Side-chain edits to a nanobody against deoxyribonucleoside 5-monophosphate phosphatase

The target is deoxyribonucleoside 5-monophosphate phosphatase from Enterobacteriaceae.

Target sequence: MTWISTFTGRHFNYTAPSVDDVDIHDIAHHLSLINRFCGATHWPYSVAQHSIGASYLVPPEFAFEALMHDAHEAYVSDMMSPLKLLLPDYQRVENNVEVIVRLRYGLPLKTIYGHPRFCNTDF

Starting nanobody, numbered sequentially along the chain: EVQLVESGGGLVQAGDSLRLSCTASGRTSDDYVAAWFRQAPGKEREFVSVIVVSNGITDYADSVRGRFSISADSAKNTVYLQMNSLKPEDTAVYYCAVLPYDSGYSPRDRRNYDHWGQGTQVTVSS

The predicted pose of the binder on its target:
């Protein structure tokens, strides 16, 4: 079994993901319940809170891209970078899910780190 | 620079199928997206489909989803658009275009593409 049921009852298939399986209400709900840093914070700090904060750190024309930069984590969770380095199959699945979500919302497939606004922003 | 040549257009009846081809010559980025757009008379060029060549992930406009299928043959530098269950509203000139994967631009926006083919006419009669 390579699919899950989402909050709204959609099926999301990790081996054959479709843009049609992505729903903003699933993303918002899932991200509000996923905490950053594996919960290693004094208080709860969700990916949704992080995403909102990120959207205020960039010029308005990039705010939506910043808001959505971690949206794919709604389907693959927030995994620490040192752990990802040990898990190439997870990275491949994560990258594919990220592309699907970015296509769904008309976003660039990769953030441009050469632009000064993004170079100085910690996401 | 890169040159794109579309082919496979023609006159068909509603319900028929066609397969368009887009062959690239010259050098593109190592990782790129290929897209199909179409333009009906008196309308703006609209997004049809895109493929990320390196991993095969695809996307489609709602009007063609489930009927059209995009694919790529990297060995031939060719991208295909299989168009099934054609409707009169699919009548348009079809253009292919490419965009580097790391361009920082959305692949769905026609304004982000600098490299277009000449187009191939598809006409679907009732």
């Amino acid at each position: 079994m390579t699919w899950i049921s989402t909050f709204t009852g959609r099926h999301f298939n990790y081996t054959a993901p479709s843009v049609d399986d992505v729903d903003i209400h699933d993303i918002a709900h899932h991200l509000s319940l996923i905490n950053r840093f594996c919960g290693a914070t004094h208080w709860p700090y969700s990916v949704a809170q992080h995403s909102i904060g990120a959207s205020y750190l960039v010029p308005p024309e990039f705010a939506f891209e910043a808001l959505m930069h971690d949206a794919h984590e709604a389907y693959v969770s927030d995994m620490m970078s040192p752990l990802k380095l040990l898990l190439p199959d997870y990275q491949r699945v994560e990258n594919n899910v990220e592309v699907i979500v970015r296509l769904r919302y008309g976003l660039p497939l990769k953030t441009i780190y050469g632009h000064p606004r993004f170079c100085n922003t910690d996401f | 620079e890169v040159q794109l040549v579309e082919s496979g257009g023609g006159l068909v009846q509603a319900g028929d199928s066609l397969r368009l081809s887009c062959t690239a010559s010259g050098r593109t980025s190592d990782d790129y997206v290929a897209a199909w757009f179409r333009q009906a008379p008196g309308k703006e060029r609209e997004f049809v489909s895109v493929i990320v060549v390196s991993n095969g992930i695809t996307d489609y406009a709602d009007s063609v989803r489930g009927r059209f299928s995009i694919s790529a043959d990297s060995a031939k530098n060719t991208v295909y658009l299989q168009m099934n269950s054609l409707k009169p509203e699919d009548t348009a000139v079809y253009y292919c275009a490419v965009l580097p994967y790391d361009s920082g631009y959305s692949p769905r926006d026609r304004r982000n593409y600098d490299h277009w083919g000449q187009g191939t006419q598809v006409t679907v009669s009732s």

All structures and binding effects described here are computed predictions, and none has been measured.

The first variant carries V50->A + G104->A, and predicted affinity decreases sharply relative to the starting nanobody, which remains the template (the best design so far). V50 in CDR2 grazes target L103, while G104 in CDR3 lies at the edge of target P108, K110 and I112. Alanine removes nonpolar bulk at one site and restricts a flexible backbone at the other. Either could matter, but the variant cannot be placed on the target with confidence, so its new contacts are unknown.

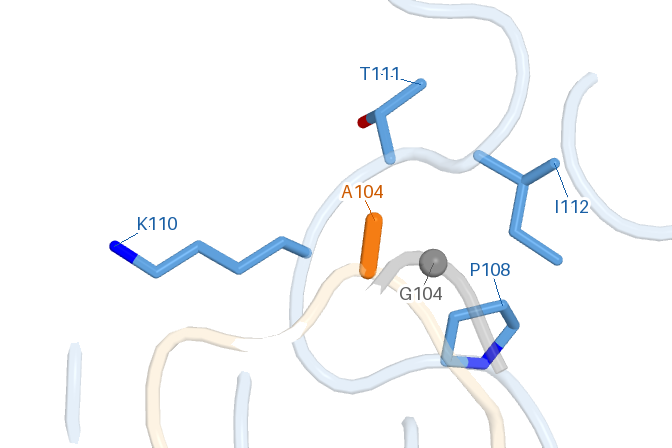
G104->A beside target P108, K110, T111 and I112, with the old side chain in gray, the new one in orange and target residues in blue. Each close-up shows one of several predicted models, with close polar atoms joined by dashes; the description keeps to bonds found in a majority of the models.

N55->D + D59->E is predicted to destabilize the complex severely. Both positions are in CDR2, where N55 lightly touches target N96 and V99, and D59 rests against target V19 and L103. The edits add a negative charge at 55 and lengthen an acidic side chain at 59, both near nonpolar residues that may accommodate them poorly. No reliable binding geometry emerges to tell the two effects apart.

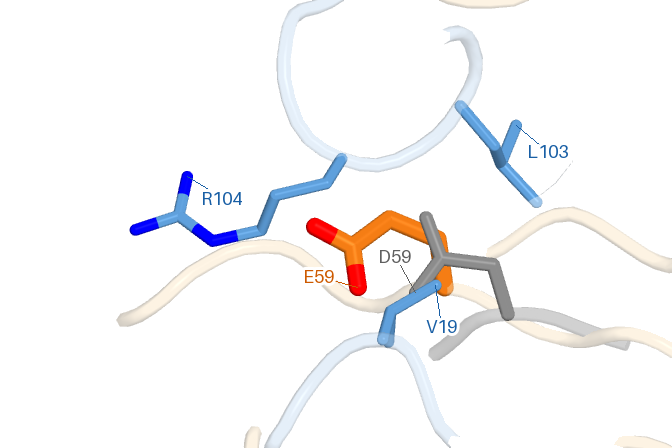
D59->E with target V19, L103 and R104.

With V33->H alone, predicted affinity decreases steeply. This CDR1 valine makes only marginal contact with target L109, and the histidine variant has no dependable modelled arrangement. So faint a contact hardly explains the loss. The valine may instead help support the neighboring binding loops, a role for which a larger, polar ring could be unsuitable.

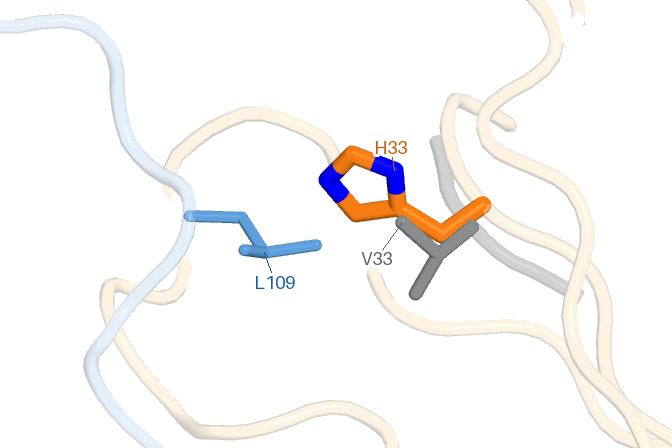
V33->H next to target L109.

The CDR3 pair S103->I + Y105->F is predicted to weaken binding. In the template, S103 brushes target I112 and Y105 brushes target P108. Both edits remove a hydroxyl group and increase hydrophobicity, which might seem to suit those neighbors. Yet the variant docks only uncertainly, and the slight original contacts do not reveal why.

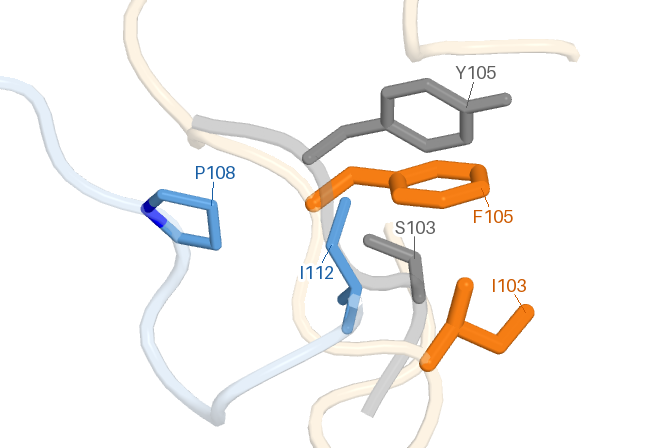
S103->I + Y105->F with target P108 and I112.

For D59->L + S106->F, the prediction is a strongly destabilized complex. Leucine replaces the aspartate lying against target V19 and L103. In CDR3, S106 hydrogen-bonds to the backbone of target G106 and leans on target L107, whereas phenylalanine has no hydroxyl and needs far more room. Crowding is a plausible cause, although the variant's placement is unresolved and D59->L could be responsible as well.

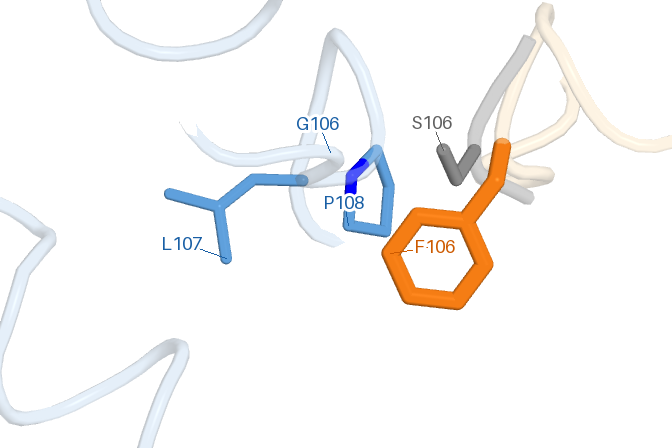
S106->F near target G106, L107 and P108.

Combining V33->I + S103->A decreases predicted affinity. These are modest changes at the fringe of the interface, adding a carbon near target L109 and removing a hydroxyl near target I112, but they leave the binding mode uncertain. Both positions have now appeared in two unfavorable variants. They may shape the nanobody's own loops in ways that their target contacts do not show.

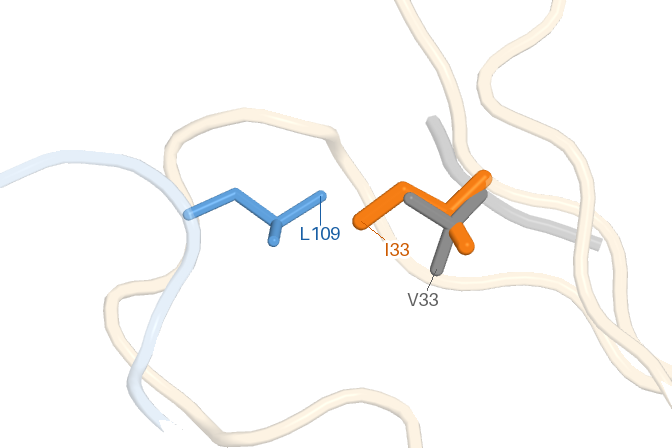
V33->I beside target L109.

I57->P + G104->L is predicted to weaken binding greatly. I57 in CDR2 sits against N96, V99 and I100 on a target helix, a largely nonpolar surface that suits an aliphatic side chain. Proline has less reach and constrains the backbone, while leucine puts bulk where G104 had no side chain. Both are plausible liabilities, and the model offers no trustworthy complex in which to examine them.

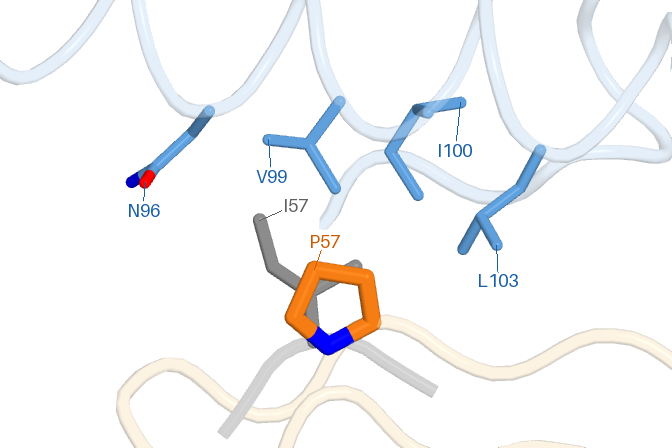
I57->P with target N96, V99, I100 and L103.

Introducing G104->Y by itself is predicted to destabilize the complex. The glycine only skims target P108, K110 and I112, and the tyrosine variant finds no well-defined position on the target. Since this edit stands alone, the loss belongs to position 104. CDR3 may need glycine's backbone freedom here, or its lack of a side chain.

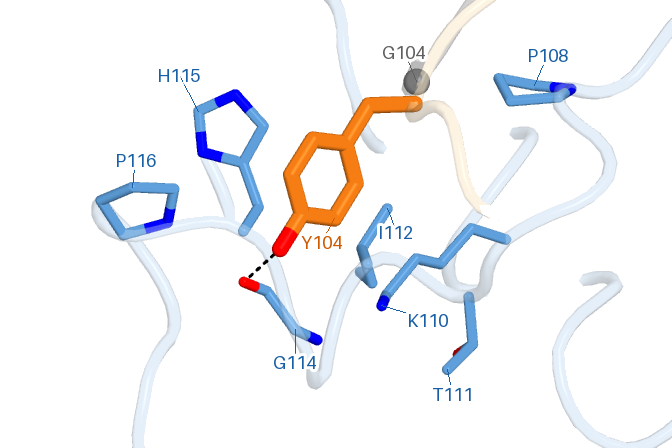
G104->Y among target P108, K110, I112 and nearby loop residues.

With I57->L + Y105->T, predicted affinity increases, and this variant becomes the template. L57 keeps the contacts with target N96, V99 and I100 and also reaches target P17. T105 lightly touches target P108, as the tyrosine did, and now L109 too. Elsewhere, nanobody N55 gains a hydrogen bond to target N96, while framework R65 loses its packing against target D20 and S106 loses its packing against target L107. Leucine is as nonpolar as isoleucine but branches farther from the backbone, which may fit this patch better. The gain cannot, however, be assigned to either edit alone.

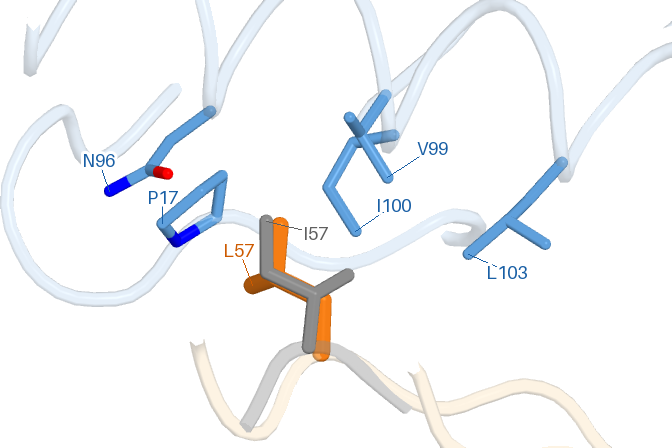
I57->L with target P17, N96, V99, I100 and L103.

On the new template, G104->D + P107->Q brings a large decrease in predicted affinity. The backbone of G104 now hydrogen-bonds to target R117, and P107 in CDR3 lies against target L109. An aspartate might be expected to attract the arginine, but it could also distort the backbone that makes this bond. Glutamine exchanges a rigid, nonpolar ring for a flexible, polar chain. These remain inferences, because the variant's orientation is poorly defined.

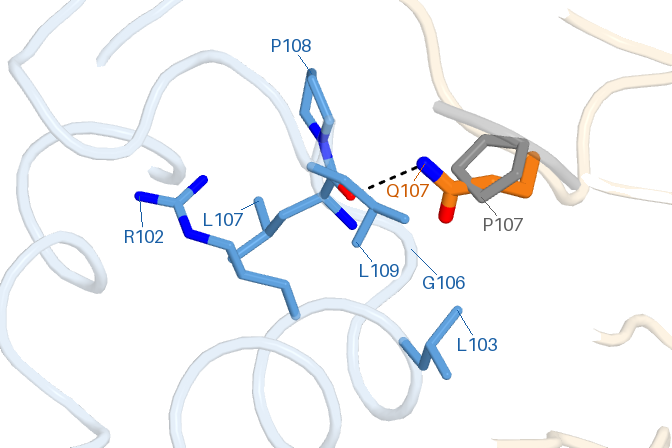
P107->Q with target L109 and neighboring residues, including L103, L107 and P108.

L57->E + P107->Y is predicted to weaken binding drastically, with no convincing docked structure. Glutamate brings a charge to the patch of target P17, N96, V99 and I100, which offers no positive partner. Tyrosine replaces the compact proline against target L109 with a much larger ring and frees the loop backbone. Two nonpolar contacts are disturbed at once, so their shares of the loss are unknown.

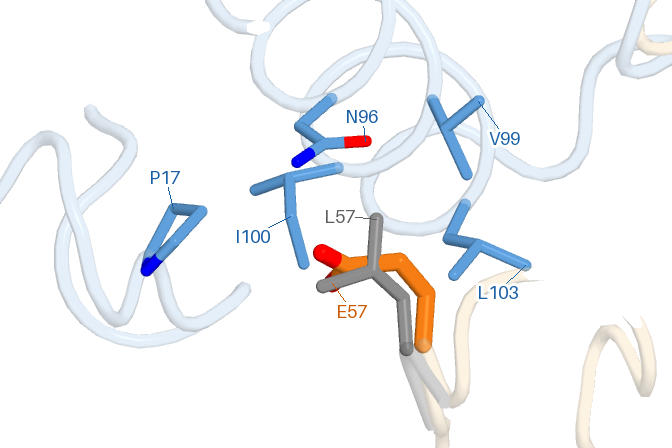
L57->E laid onto the template's pose, with target P17, N96, V99, I100 and L103.

The single edit S106->P is predicted to stabilize the complex, and it joins the template. The serine's hydrogen bond to the backbone of target G106 gives way to proline packing against target G106, L107 and P108. A compact ring appears to fit this stretch of target loop, and beside the nanobody's P107 it may also hold CDR3 in a suitable shape. The hydrogen bond is therefore dispensable in the model, and its loss is an unlikely explanation on its own for the earlier result with phenylalanine.

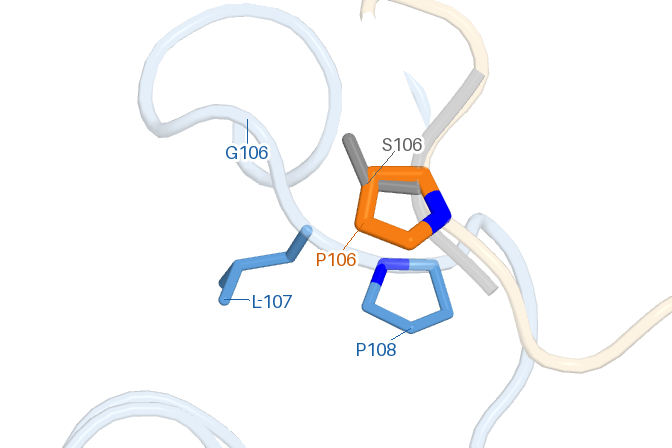
S106->P beside target G106, L107 and P108.

Adding Y101->F + R108->Q is predicted to strengthen binding, so both CDR3 edits are carried forward. F101 contacts the same target residues as the tyrosine, V99, L109 and K110, which suggests that the ring matters more than the hydroxyl. R108 only grazed target L103, whereas Q108 forms a hydrogen bond to that residue's backbone. A shorter, neutral amide may suit this spot better than a long, charged side chain. The new bond is the visible difference, but neither edit is tested separately.

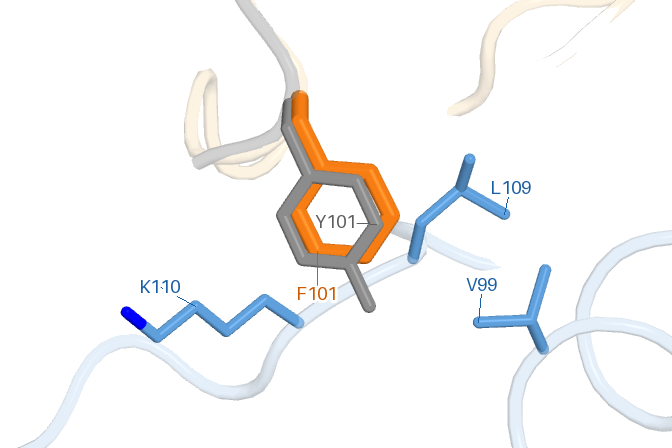
Y101->F with target V99, L109 and K110.

When L57->D is made alone, predicted affinity decreases dramatically and the binding mode becomes uncertain. Aspartate is shorter than leucine and costly to remove from water, so it is probably a poor cover for target P17, N96, V99 and I100. This result isolates position 57 and agrees with the variants containing proline or glutamate there. The site appears to need an extended aliphatic side chain.

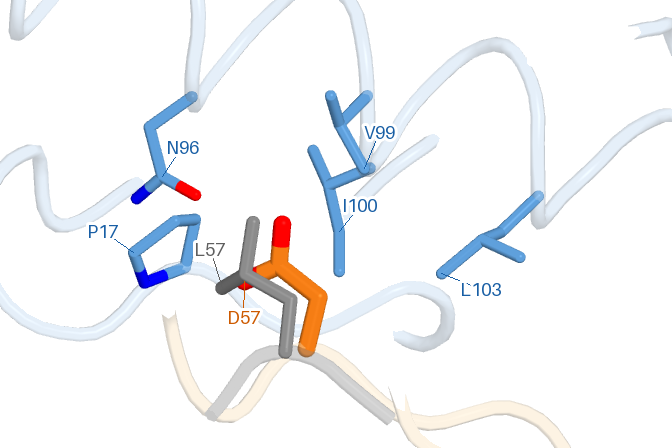
L57->D with target P17, N96, V99, I100 and L103.

T105->M + P107->L is predicted to destabilize the complex heavily. T105 has just a glancing contact with target P108, while P107 rests on target L109. Both replacements are hydrophobic, yet the model cannot settle on a complex. Glutamine, tyrosine and leucine at 107 have all accompanied large losses, suggesting that proline's shape or rigidity matters, although each came with a second edit.

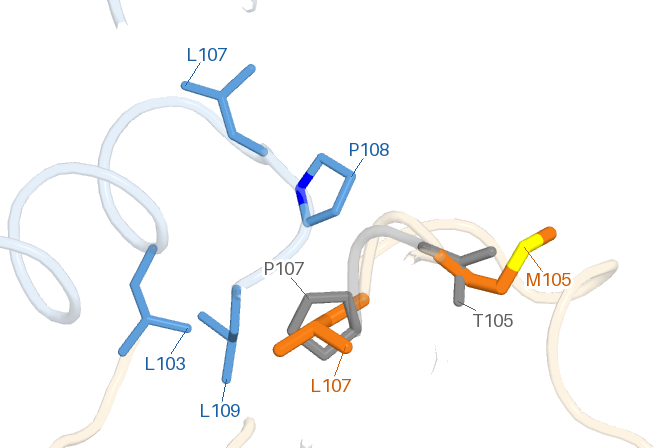
T105->M + P107->L with target L103, L107, P108 and L109.

F101->V + Q108->Y is predicted to weaken binding by a wide margin, and the template is retained. Valine is probably too short to span target V99, L109 and K110 as the aromatic ring does. Tyrosine is bulkier than glutamine and lacks its amide, so it may not reproduce the bond to the backbone of target L103. With no credible structure for the variant, either change or both could be the cause.

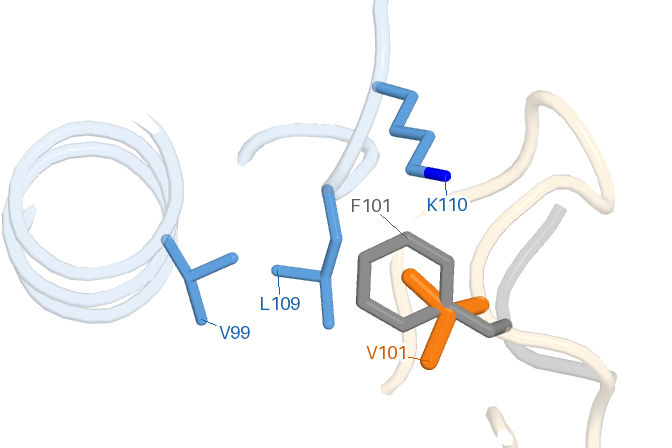
F101->V with target V99, L109 and K110.

The best design overall carries I57->L + Y101->F + Y105->T + S106->P + R108->Q. Its predicted affinity is far higher than that of the starting nanobody, and its interface is modelled with confidence.

Final sequence: EVQLVESGGGLVQAGDSLRLSCTASGRTSDDYVAAWFRQAPGKEREFVSVIVVSNGLTDYADSVRGRFSISADSAKNTVYLQMNSLKPEDTAVYYCAVLPFDSGTPPQDRRNYDHWGQGTQVTVSS

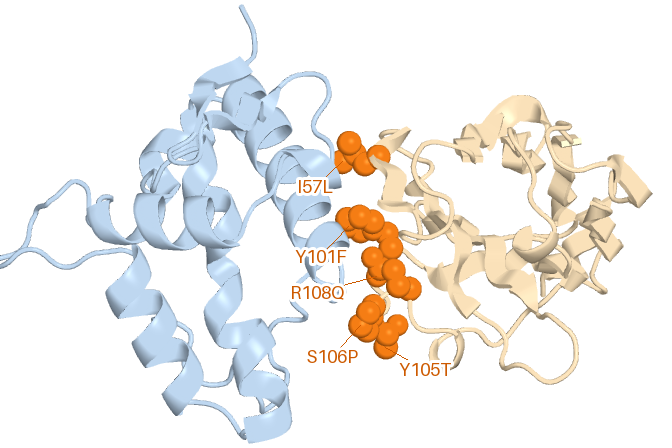
The whole final complex, with the target in pale blue, the nanobody in pale orange and side chains that differ from the start as orange spheres.

For this target, the predictions favor closely fitted nonpolar contacts with a few polar links around them. On the nanobody, that means leucine at 57 against target P17, N96, V99 and I100, an aromatic ring at 101 against target V99, L109 and K110, and prolines at 106 and 107 along the target loop from G106 to L109. The polar links run from N55 to target N96, from Q108 to the backbone of target L103, and from framework R65 to target D20 as a salt bridge. D59 stays against target V19 and L103, and T105 is retained at the margin.

The clearest things to avoid, each predicted from a single edit, are aspartate at 57, histidine at 33 and tyrosine at 104. Paired edits argue more tentatively for keeping G104 free of any side chain, leaving V33, V50, D59, S103 and P107 unchanged, and avoiding a small residue at 101 or a bulky aromatic one at 106 or 108. The predictions reward hydrophobic side chains only where their shape appears to fit, and even a residue with little target contact can be costly to change.